The target is ribosome silencing factor from Acinetobacter: MQAITKKQLLELVNAEVDKLIEDDETLVISDVKQEGHIFVFYADDLLNNPERIILAQEIIEKVEPLFRGKYILID

The starting binder is a nanobody, numbered sequentially: QVQLQESGGGLVQAGGSLRLSCAASGSISSISIMGWYRQAPGKQRELVAAIYNDGPISYANSVKGRFTISRDNAANTVYLQMNSLKPEDTAVYYCNVLRDLSLRREDNYWGQGTQVTVSS

The predicted pose of the binder on its target:
């Protein structure tokens, strides 16, 4: 496993998210916690829009597996 | 694990009223958002109303002034009072609960749906 900061991991994750969203949509992953070998992500900008939270869950289900088991958060 | 029990749907004439209920049970201590979505035949599921654990409420524009969401924290139950019903309100209505505001799908719970039919 490779050490990574939250900032570094979020940059990589947001790059993958950008590949999956439409040009007129915005989704920014703003926080992460590591629970064992998996990552749990959060998006603060979505708190006022429950429909976008549900869409973001679908996107993250595709993205998180690309990172699980590869990194350990150091901060 | 959260279980959701919906009730209150049915057939009503235009201009009428219905009250939907959704009782949550199980691991309910960290519920962040409760709400109602609806899906009409051939359309995508859409938000109708949501209420946050800290009080804010959101409504779809098409229901503002006609529908009221409320919750009973002691009973862990959310209600949707639907007044001045129109035929275009006809849909299956789903209760939704989001725990912990994480982007994990396991924190997202749906009821089985209740049919609302508004005849002209």
């Amino acid at each position: 496993m490779q050490a990574i900061t939250k900032k570094q991991l979020l940059e990589l994750v947001n790059a993958e998210v950008d590949k999956l969203i439409e040009d007129d949509e915005t989704l920014v992953i703003s926080d992460v916690k590591q629970e064992g070998h998996i990552f749990v992500f959060y998006a603060d900008d979505l708190l006022n829009n429950p429909e976008r939270i549900i869409l973001a869950q679908e996107i993250i289900e595709k993205v998180e597996p690309l990172f699980r088991g590869k990194y350990i958060l150091i901060d | 694990q959260v279980q959701l029990q919906e009730s209150g749907g049915g057939l009503v004439q235009a201009g009428g009223s219905l009250r939907l209920s959704c009782a949550a049970s199980g691991s309910i201590s960290s519920i962040s958002i409760m709400g109602w979505y609806r899906q009409a035949p051939g359309k995508q599921r859409e938000l109708v109303a949501a209420i946050y654990n800290d009080g804010p409420i959101s409504y779809a524009n098409s229901v503002k002034g006609r529908f009221t969401i409320s919750r009973d924290n002691a009973a862990n139950t959310v209600y949707l009072q639907m007044n001045s019903l129109k035929p275009e309100d006809t849909a299956v209505y789903y209760c939704n609960v989001l725990r912990d505001l994480s982007l994990r799908r396991e924190d997202n719970y749906w009821g089985q749906g209740t049919q609302v039919t508004v005849s002209s």

All structures and outcomes here are computed, and none has been tested experimentally.

## Mutant 1

What do Pro56Lys, Leu101Met, Ser102Arg and Asn108Tyr do together? Binder Pro56 has no steady contact, while CDR3's Leu101 touches target Leu47, Ser102 target Tyr42 and Gln57, and Asn108 target Gln57.

Prediction: They are expected to enhance affinity, and this becomes the parent sequence. Arg102 forms a salt bridge with target Glu35, Met101 adds target Leu46, Lys56 hydrogen-bonds to target Leu47 and Asn48, and Tyr108 to target Glu61. Longer side chains probably reach more partners.

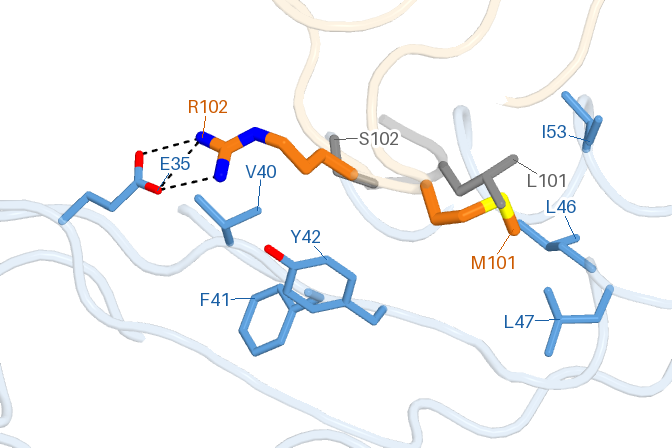
Ser102Arg and Leu101Met (old gray, new orange) with target Glu35, Tyr42 and Leu46 (blue). The close-ups each come from a single predicted structure, whose polar contacts are dashed; some don't hold up in repeat predictions, and the text doesn't count them.

## Mutant 2

How do Tyr52Phe, Arg105Pro and Glu106Asp fare? CDR2's Tyr52 hydrogen-bonds to the target backbone at Leu46 and Leu47, Arg105 pairs with target Glu61, and Glu106 lacks a steady partner.

Prediction: They are predicted to destabilize the complex greatly, so the parent sequence stays. Those bonds vanish, and Asp106 approaches target Glu61, possibly repelling it.

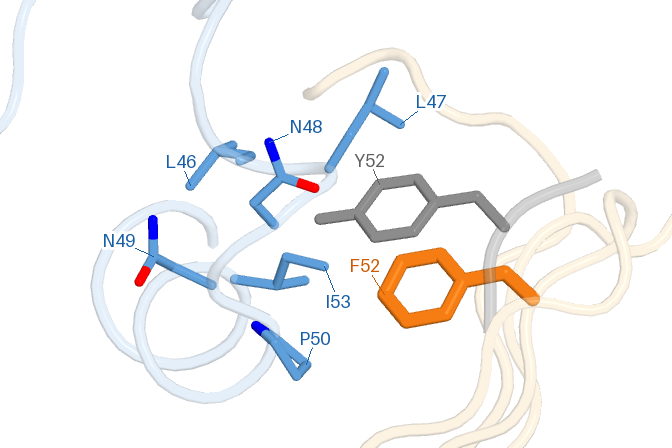
Tyr52Phe with target Leu46 and Leu47.

## Mutant 3

What about Arg102Leu, Arg105His and Tyr108Arg? The arginines pair with target Glu35 and Glu61, and Tyr108 lies against target Gln57.

Prediction: Affinity is expected to be sharply reduced. Leu102 keeps only target Tyr42, Arg108 finds no steady partner, and His105's new packing apparently cannot compensate.

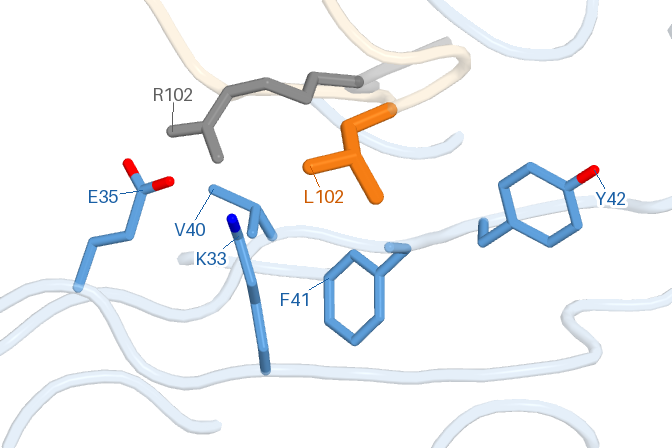
Arg102Leu with target Glu35 and Tyr42.

## Mutant 4

Consider Lys56Pro, Met101Glu, Arg105Ile and Tyr108Asn. Lys56 bonds to target Leu47 and Asn48, Met101 covers target Leu46 and Leu47, and Arg105 and Tyr108 engage target Glu61. What follows?

Prediction: The set is predicted to be very harmful. Pro56 and Asn108 lose contact, and Glu101 brings negative charge near target Asp44, a likely repulsion.

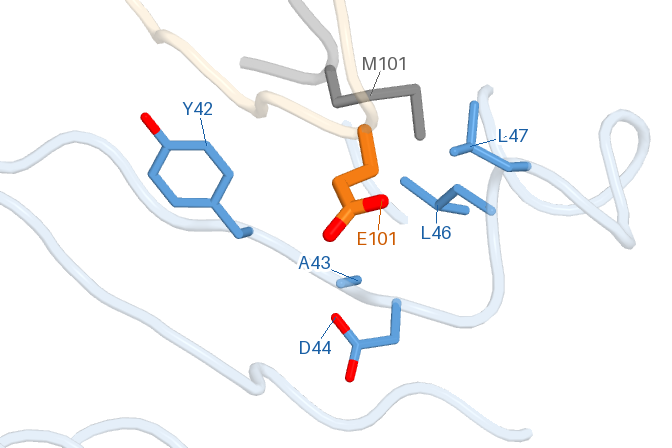
Met101Glu with target Asp44 and Leu47.

## Mutant 5

What happens with Tyr52Phe, Leu103Thr, Arg104Asn and Tyr108Gln? Leu103 pairs backbones with target Phe41 and contacts target Tyr42, Leu46, Ala56 and Ile60. Tyr52, Arg104 and Tyr108 touch target Leu47, Glu35 and Gln57, respectively.

Prediction: The complex is predicted to be severely destabilized, with no reliable binding geometry. Small, polar threonine may fill Leu103's hydrophobic site poorly.

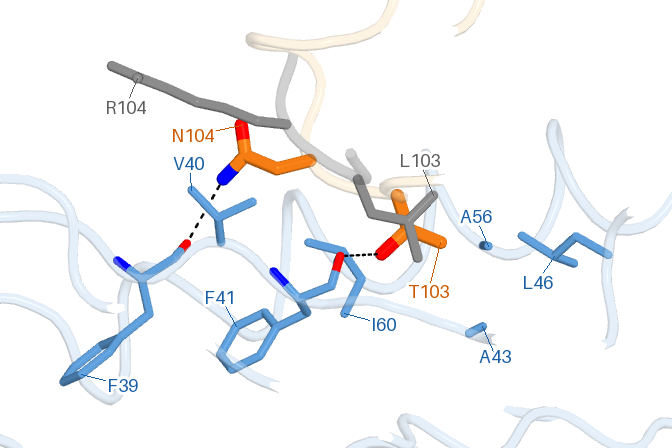
Leu103Thr and Arg104Asn with target Val40, Phe41 and Ile60.

## Mutant 6

How does the binder take Ile33Val, Asn96Val and Arg105Tyr? CDR1's Ile33 rests on target Ile53, Asn96 grazes it, and Arg105 pairs with target Glu61.

Prediction: The swaps are expected to reduce affinity greatly, leaving the placement uncertain. A shorter side chain at 33 and the missing charge may contribute.

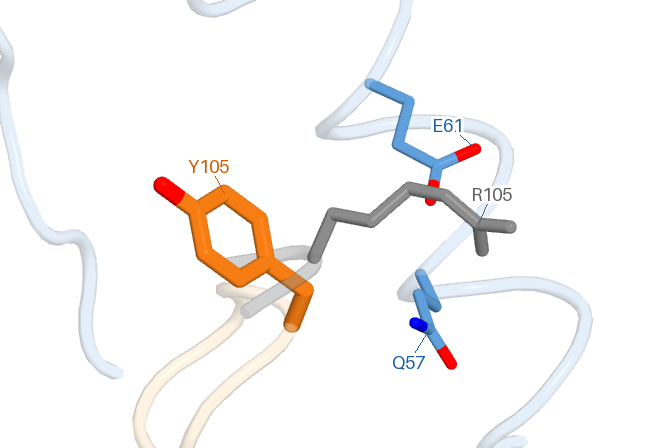
Arg105Tyr with target Gln57 and Glu61.

## Mutant 7

And just Tyr52Phe with Arg105Pro? The old residues bond to the target's Leu46–Leu47 backbone and Glu61, respectively.

Prediction: This pair is predicted to be highly harmful, and no dependable pose emerges. Losing both polar links may be too costly in this setting.

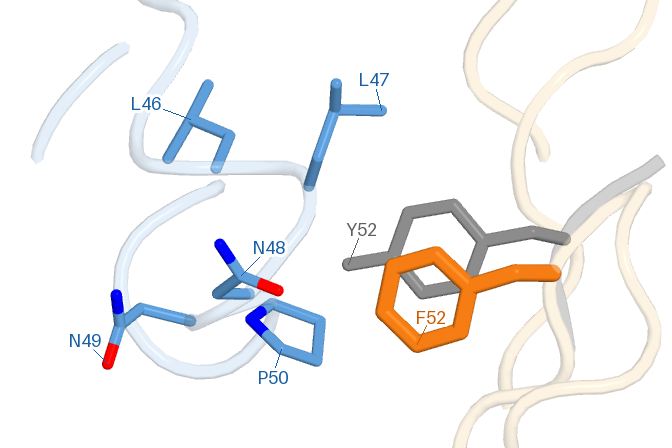
Tyr52Phe with target Leu46, Leu47 and Pro50.

## Mutant 8

What of Tyr52Phe with Glu106Asp? Tyr52 touches target Leu46, Leu47 and Pro50; Glu106 has no steady contact.

Prediction: Reduced affinity is expected. Phe52 keeps some packing but lacks the hydrogen-bonding hydroxyl, and binder Arg104 loses target Glu35. The drop is milder than in mutant 2, suggesting Arg105 helps here.

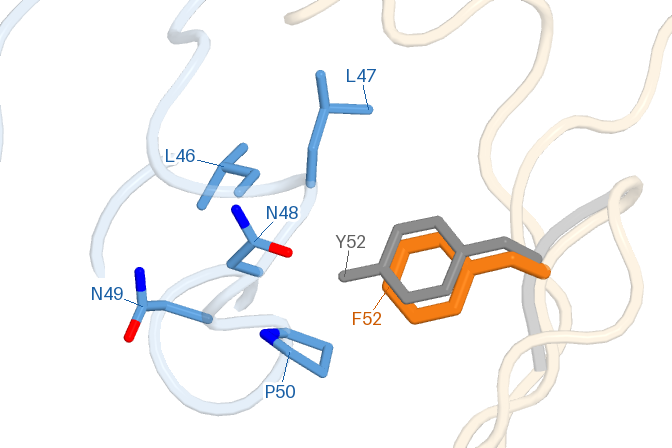
Tyr52Phe with target Leu47 and Pro50.

## Mutant 9

What comes of Ala50Pro, Tyr52Phe, Ser58Phe and Leu103Gln? The three CDR2 residues surround target Pro50, and Leu103 sits against target Phe41.

Prediction: They are predicted to destabilize the complex badly, with no clear docking position. Crowding around target Pro50 and a polar residue at 103 are plausible causes.

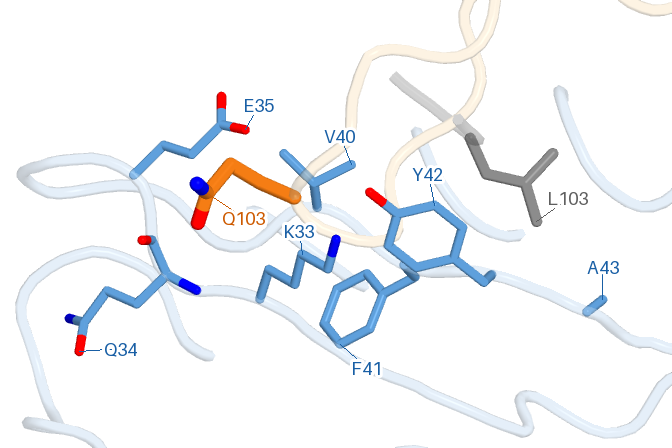
Leu103Gln, overlaid on the earlier pose, with target Phe41 and Tyr42.

## Mutant 10

Where do Tyr52Arg, Ser58Pro and Tyr108Glu lead? Tyr52 and Ser58 touch target Pro50, while Tyr108 hydrogen-bonds to target Glu61.

Prediction: A large reduction in affinity is expected, and the pose is unresolved. Proline may distort CDR2, and Glu108 could repel target Glu61.

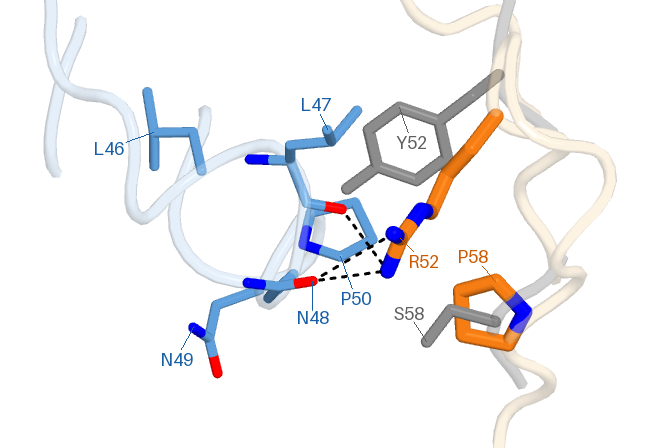
Tyr52Arg and Ser58Pro with target Leu47 and Pro50.

## Mutant 11

What do Ala50Ile and Arg102Gly change? Ala50 touches target Pro50; Arg102 spans target Val40 and Tyr42 and pairs with target Glu35.

Prediction: Considerable harm is predicted. Ile50 keeps its contact, but Gly102 only skims the target strand, so lost charge and packing probably matter.

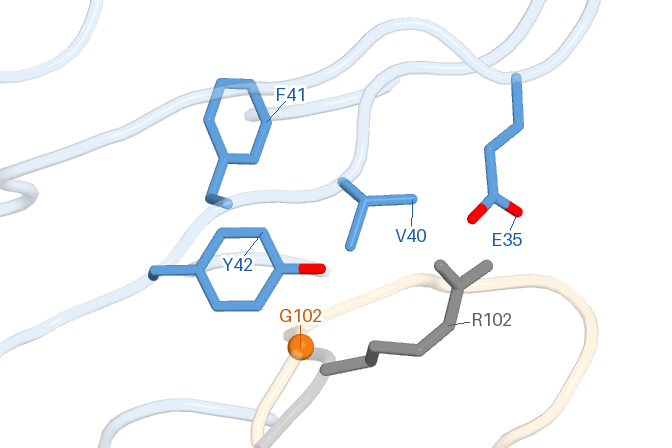
Arg102Gly with target Glu35, Val40 and Tyr42.

## Mutant 12

How about Ile33Asp, Tyr52Met, Lys56Phe and Arg102Gln? The old residues contact target Ile53, Leu47, Asn48 and Glu35, respectively.

Prediction: Strong destabilization of the complex is predicted, without a trustworthy pose. Aspartate likely suits a hydrophobic neighbor poorly, and glutamine cannot form a salt bridge.

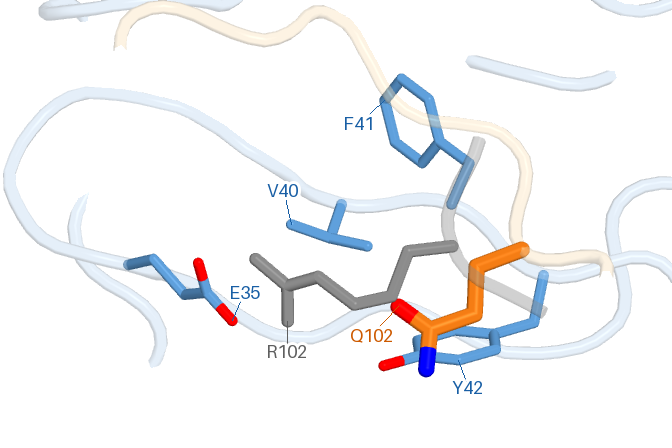
Arg102Gln with target Glu35 and Tyr42.

## Mutant 13

What results from Tyr52Phe, Gly55Val and Arg105Pro? Tyr52 bonds to the target backbone, CDR2's Gly55 has no steady contact, and Arg105 pairs with target Glu61.

Prediction: The trio is expected to enhance affinity and becomes the parent sequence. Phe52 rests on target Leu47, Pro105 on target Glu61, and binder Ile33 gains target Leu46 and Leu47. Only Gly55Val separates this from mutant 7. Val55 makes no steady contact, so it may act by shaping the loop.

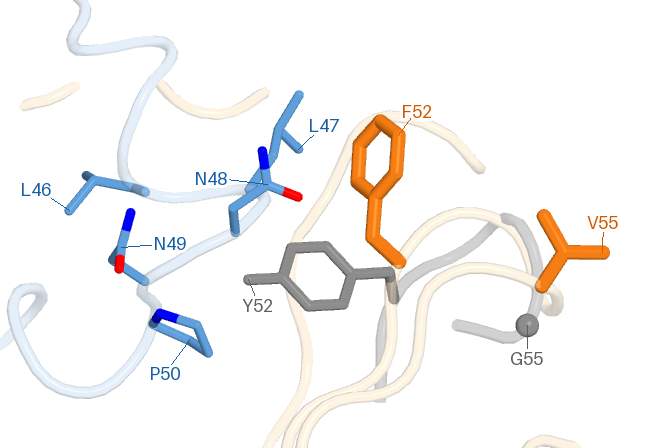
Tyr52Phe and Gly55Val with target Leu47 and Asn48.

## Mutant 14

What do Ile31Lys and Tyr108Met bring? CDR1's Ile31 has no steady partner, and Tyr108 lies on target Gln57.

Prediction: They are predicted to stabilize the complex, giving a new parent sequence. Met108 keeps target Gln57 and Lys31 makes no steady contact, so the contacts leave the gain unexplained.

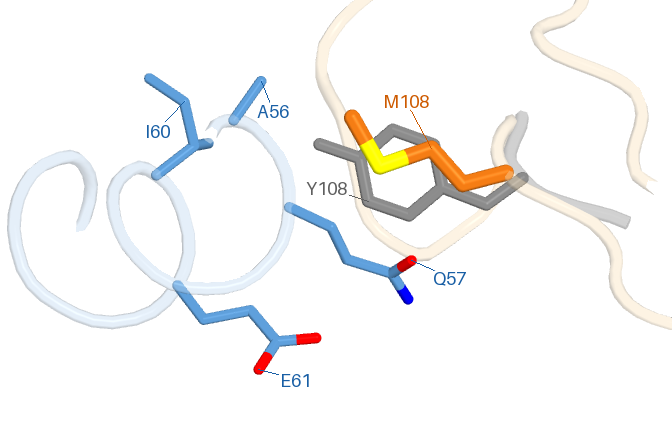
Tyr108Met with target Gln57 and Glu61.

## Mutant 15

How do Phe52Arg, Met101Gly and Met108Asn perform? Phe52 touches target Leu47, Met101 target Tyr42 and Leu47, and Met108 target Gln57.

Prediction: They are expected to reduce affinity steeply. Arg52 and Asn108 keep their partners, but Gly101 makes little contact, probably leaving hydrophobic surface uncovered.

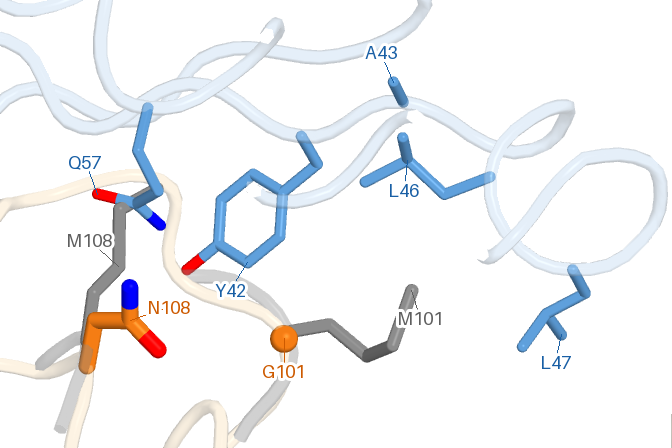
Met101Gly and Met108Asn with target Tyr42, Leu47 and Gln57.

## Mutant 16

What about Asp100Glu, Leu103Arg, Pro105Tyr and Met108Leu? Asp100 and Pro105 brush target Tyr42 and Glu61, Leu103 nestles against target Phe41, and Met108 meets target Gln57.

Prediction: The swaps are predicted to be very harmful, and no convincing pose remains. Arginine's charge likely fits poorly in the hydrophobic site at 103.

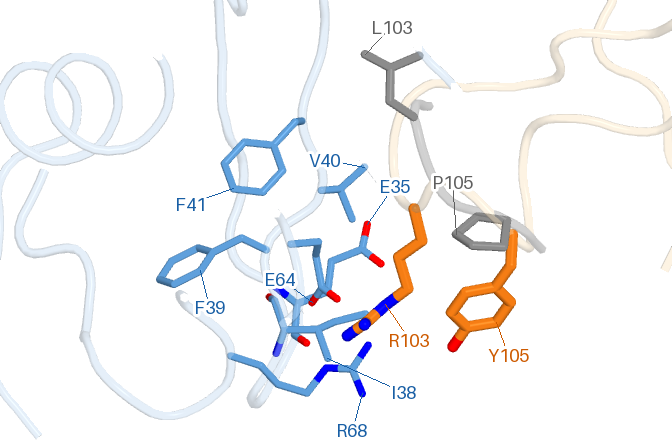
Leu103Arg and Pro105Tyr, overlaid on the earlier pose, with target Phe41 and Glu64.

## Mutant 17

What follows from Ile33Val, Ser58Thr and Arg102Lys? Ile33 touches target Leu46, Leu47 and Ile53, Ser58 target Pro50, and Arg102 target Glu35.

Prediction: Affinity is expected to be greatly reduced. Lys102 keeps the salt bridge and Thr58 its contact, but Val33 loses both target leucines, perhaps for lack of reach.

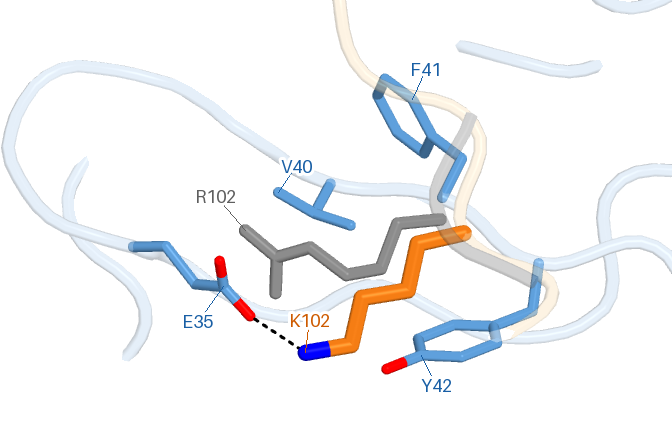
Arg102Lys with target Glu35, Val40 and Tyr42.

## Mutant 18

How do Arg102Trp, Arg104Ser and Met108Leu fare? Both arginines pair with target Glu35, and Met108 touches target Gln57.

Prediction: The complex is predicted to be heavily destabilized. Trp102 packs widely, but Ser104 hardly reaches the target and Leu108 loses contact. Bulk apparently cannot replace the two salt bridges.

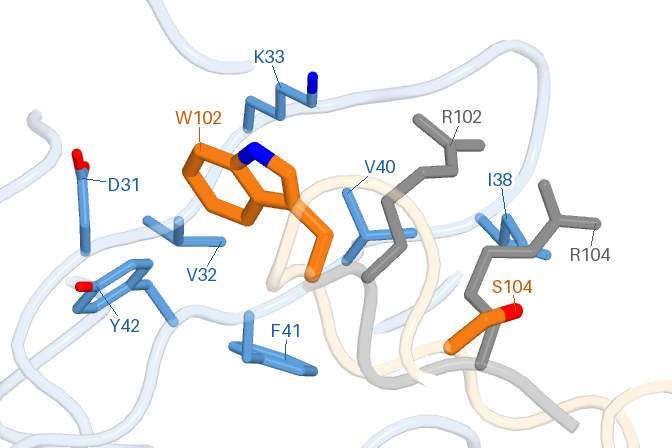
Arg102Trp and Arg104Ser with target Lys33, Val40 and Tyr42.

## What the target wants

Mutant 14 is the best design, with a confidently modelled interface and far higher predicted affinity than the start: QVQLQESGGGLVQAGGSLRLSCAASGSISSKSIMGWYRQAPGKQRELVAAIFNDVKISYANSVKGRFTISRDNAANTVYLQMNSLKPEDTAVYYCNVLRDMRLRPEDMYWGQGTQVTVSS

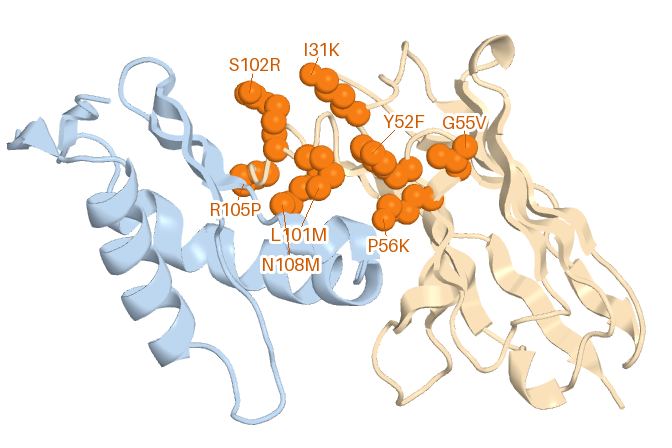
The final complex, target pale blue and binder pale orange, with changed side chains as orange spheres.

The predictions favor a CDR3 that grips the target's Val40–Tyr42 strand, with hydrophobic Leu103 against target Phe41, Leu46 and Ile60, and arginines at 102 and 104 facing target Glu35. Binder Ile33, Phe52 and Met101 give target Leu47 nonpolar cover, with Val55 as indirect support for the Phe52 and Pro105 combination. Lys56 bonds to target Asn48, Met108 lies on target Gln57, and framework Tyr37, Arg45 and Trp110 meet target Ile54.

They also favor keeping small Ala50 and Ser58 beside target Pro50, and avoiding polar residues at 103, shortened side chains at 33, 101 and 102, and acids near target Asp44 or Glu61. Because swaps come in groups, these single-position preferences remain inferences.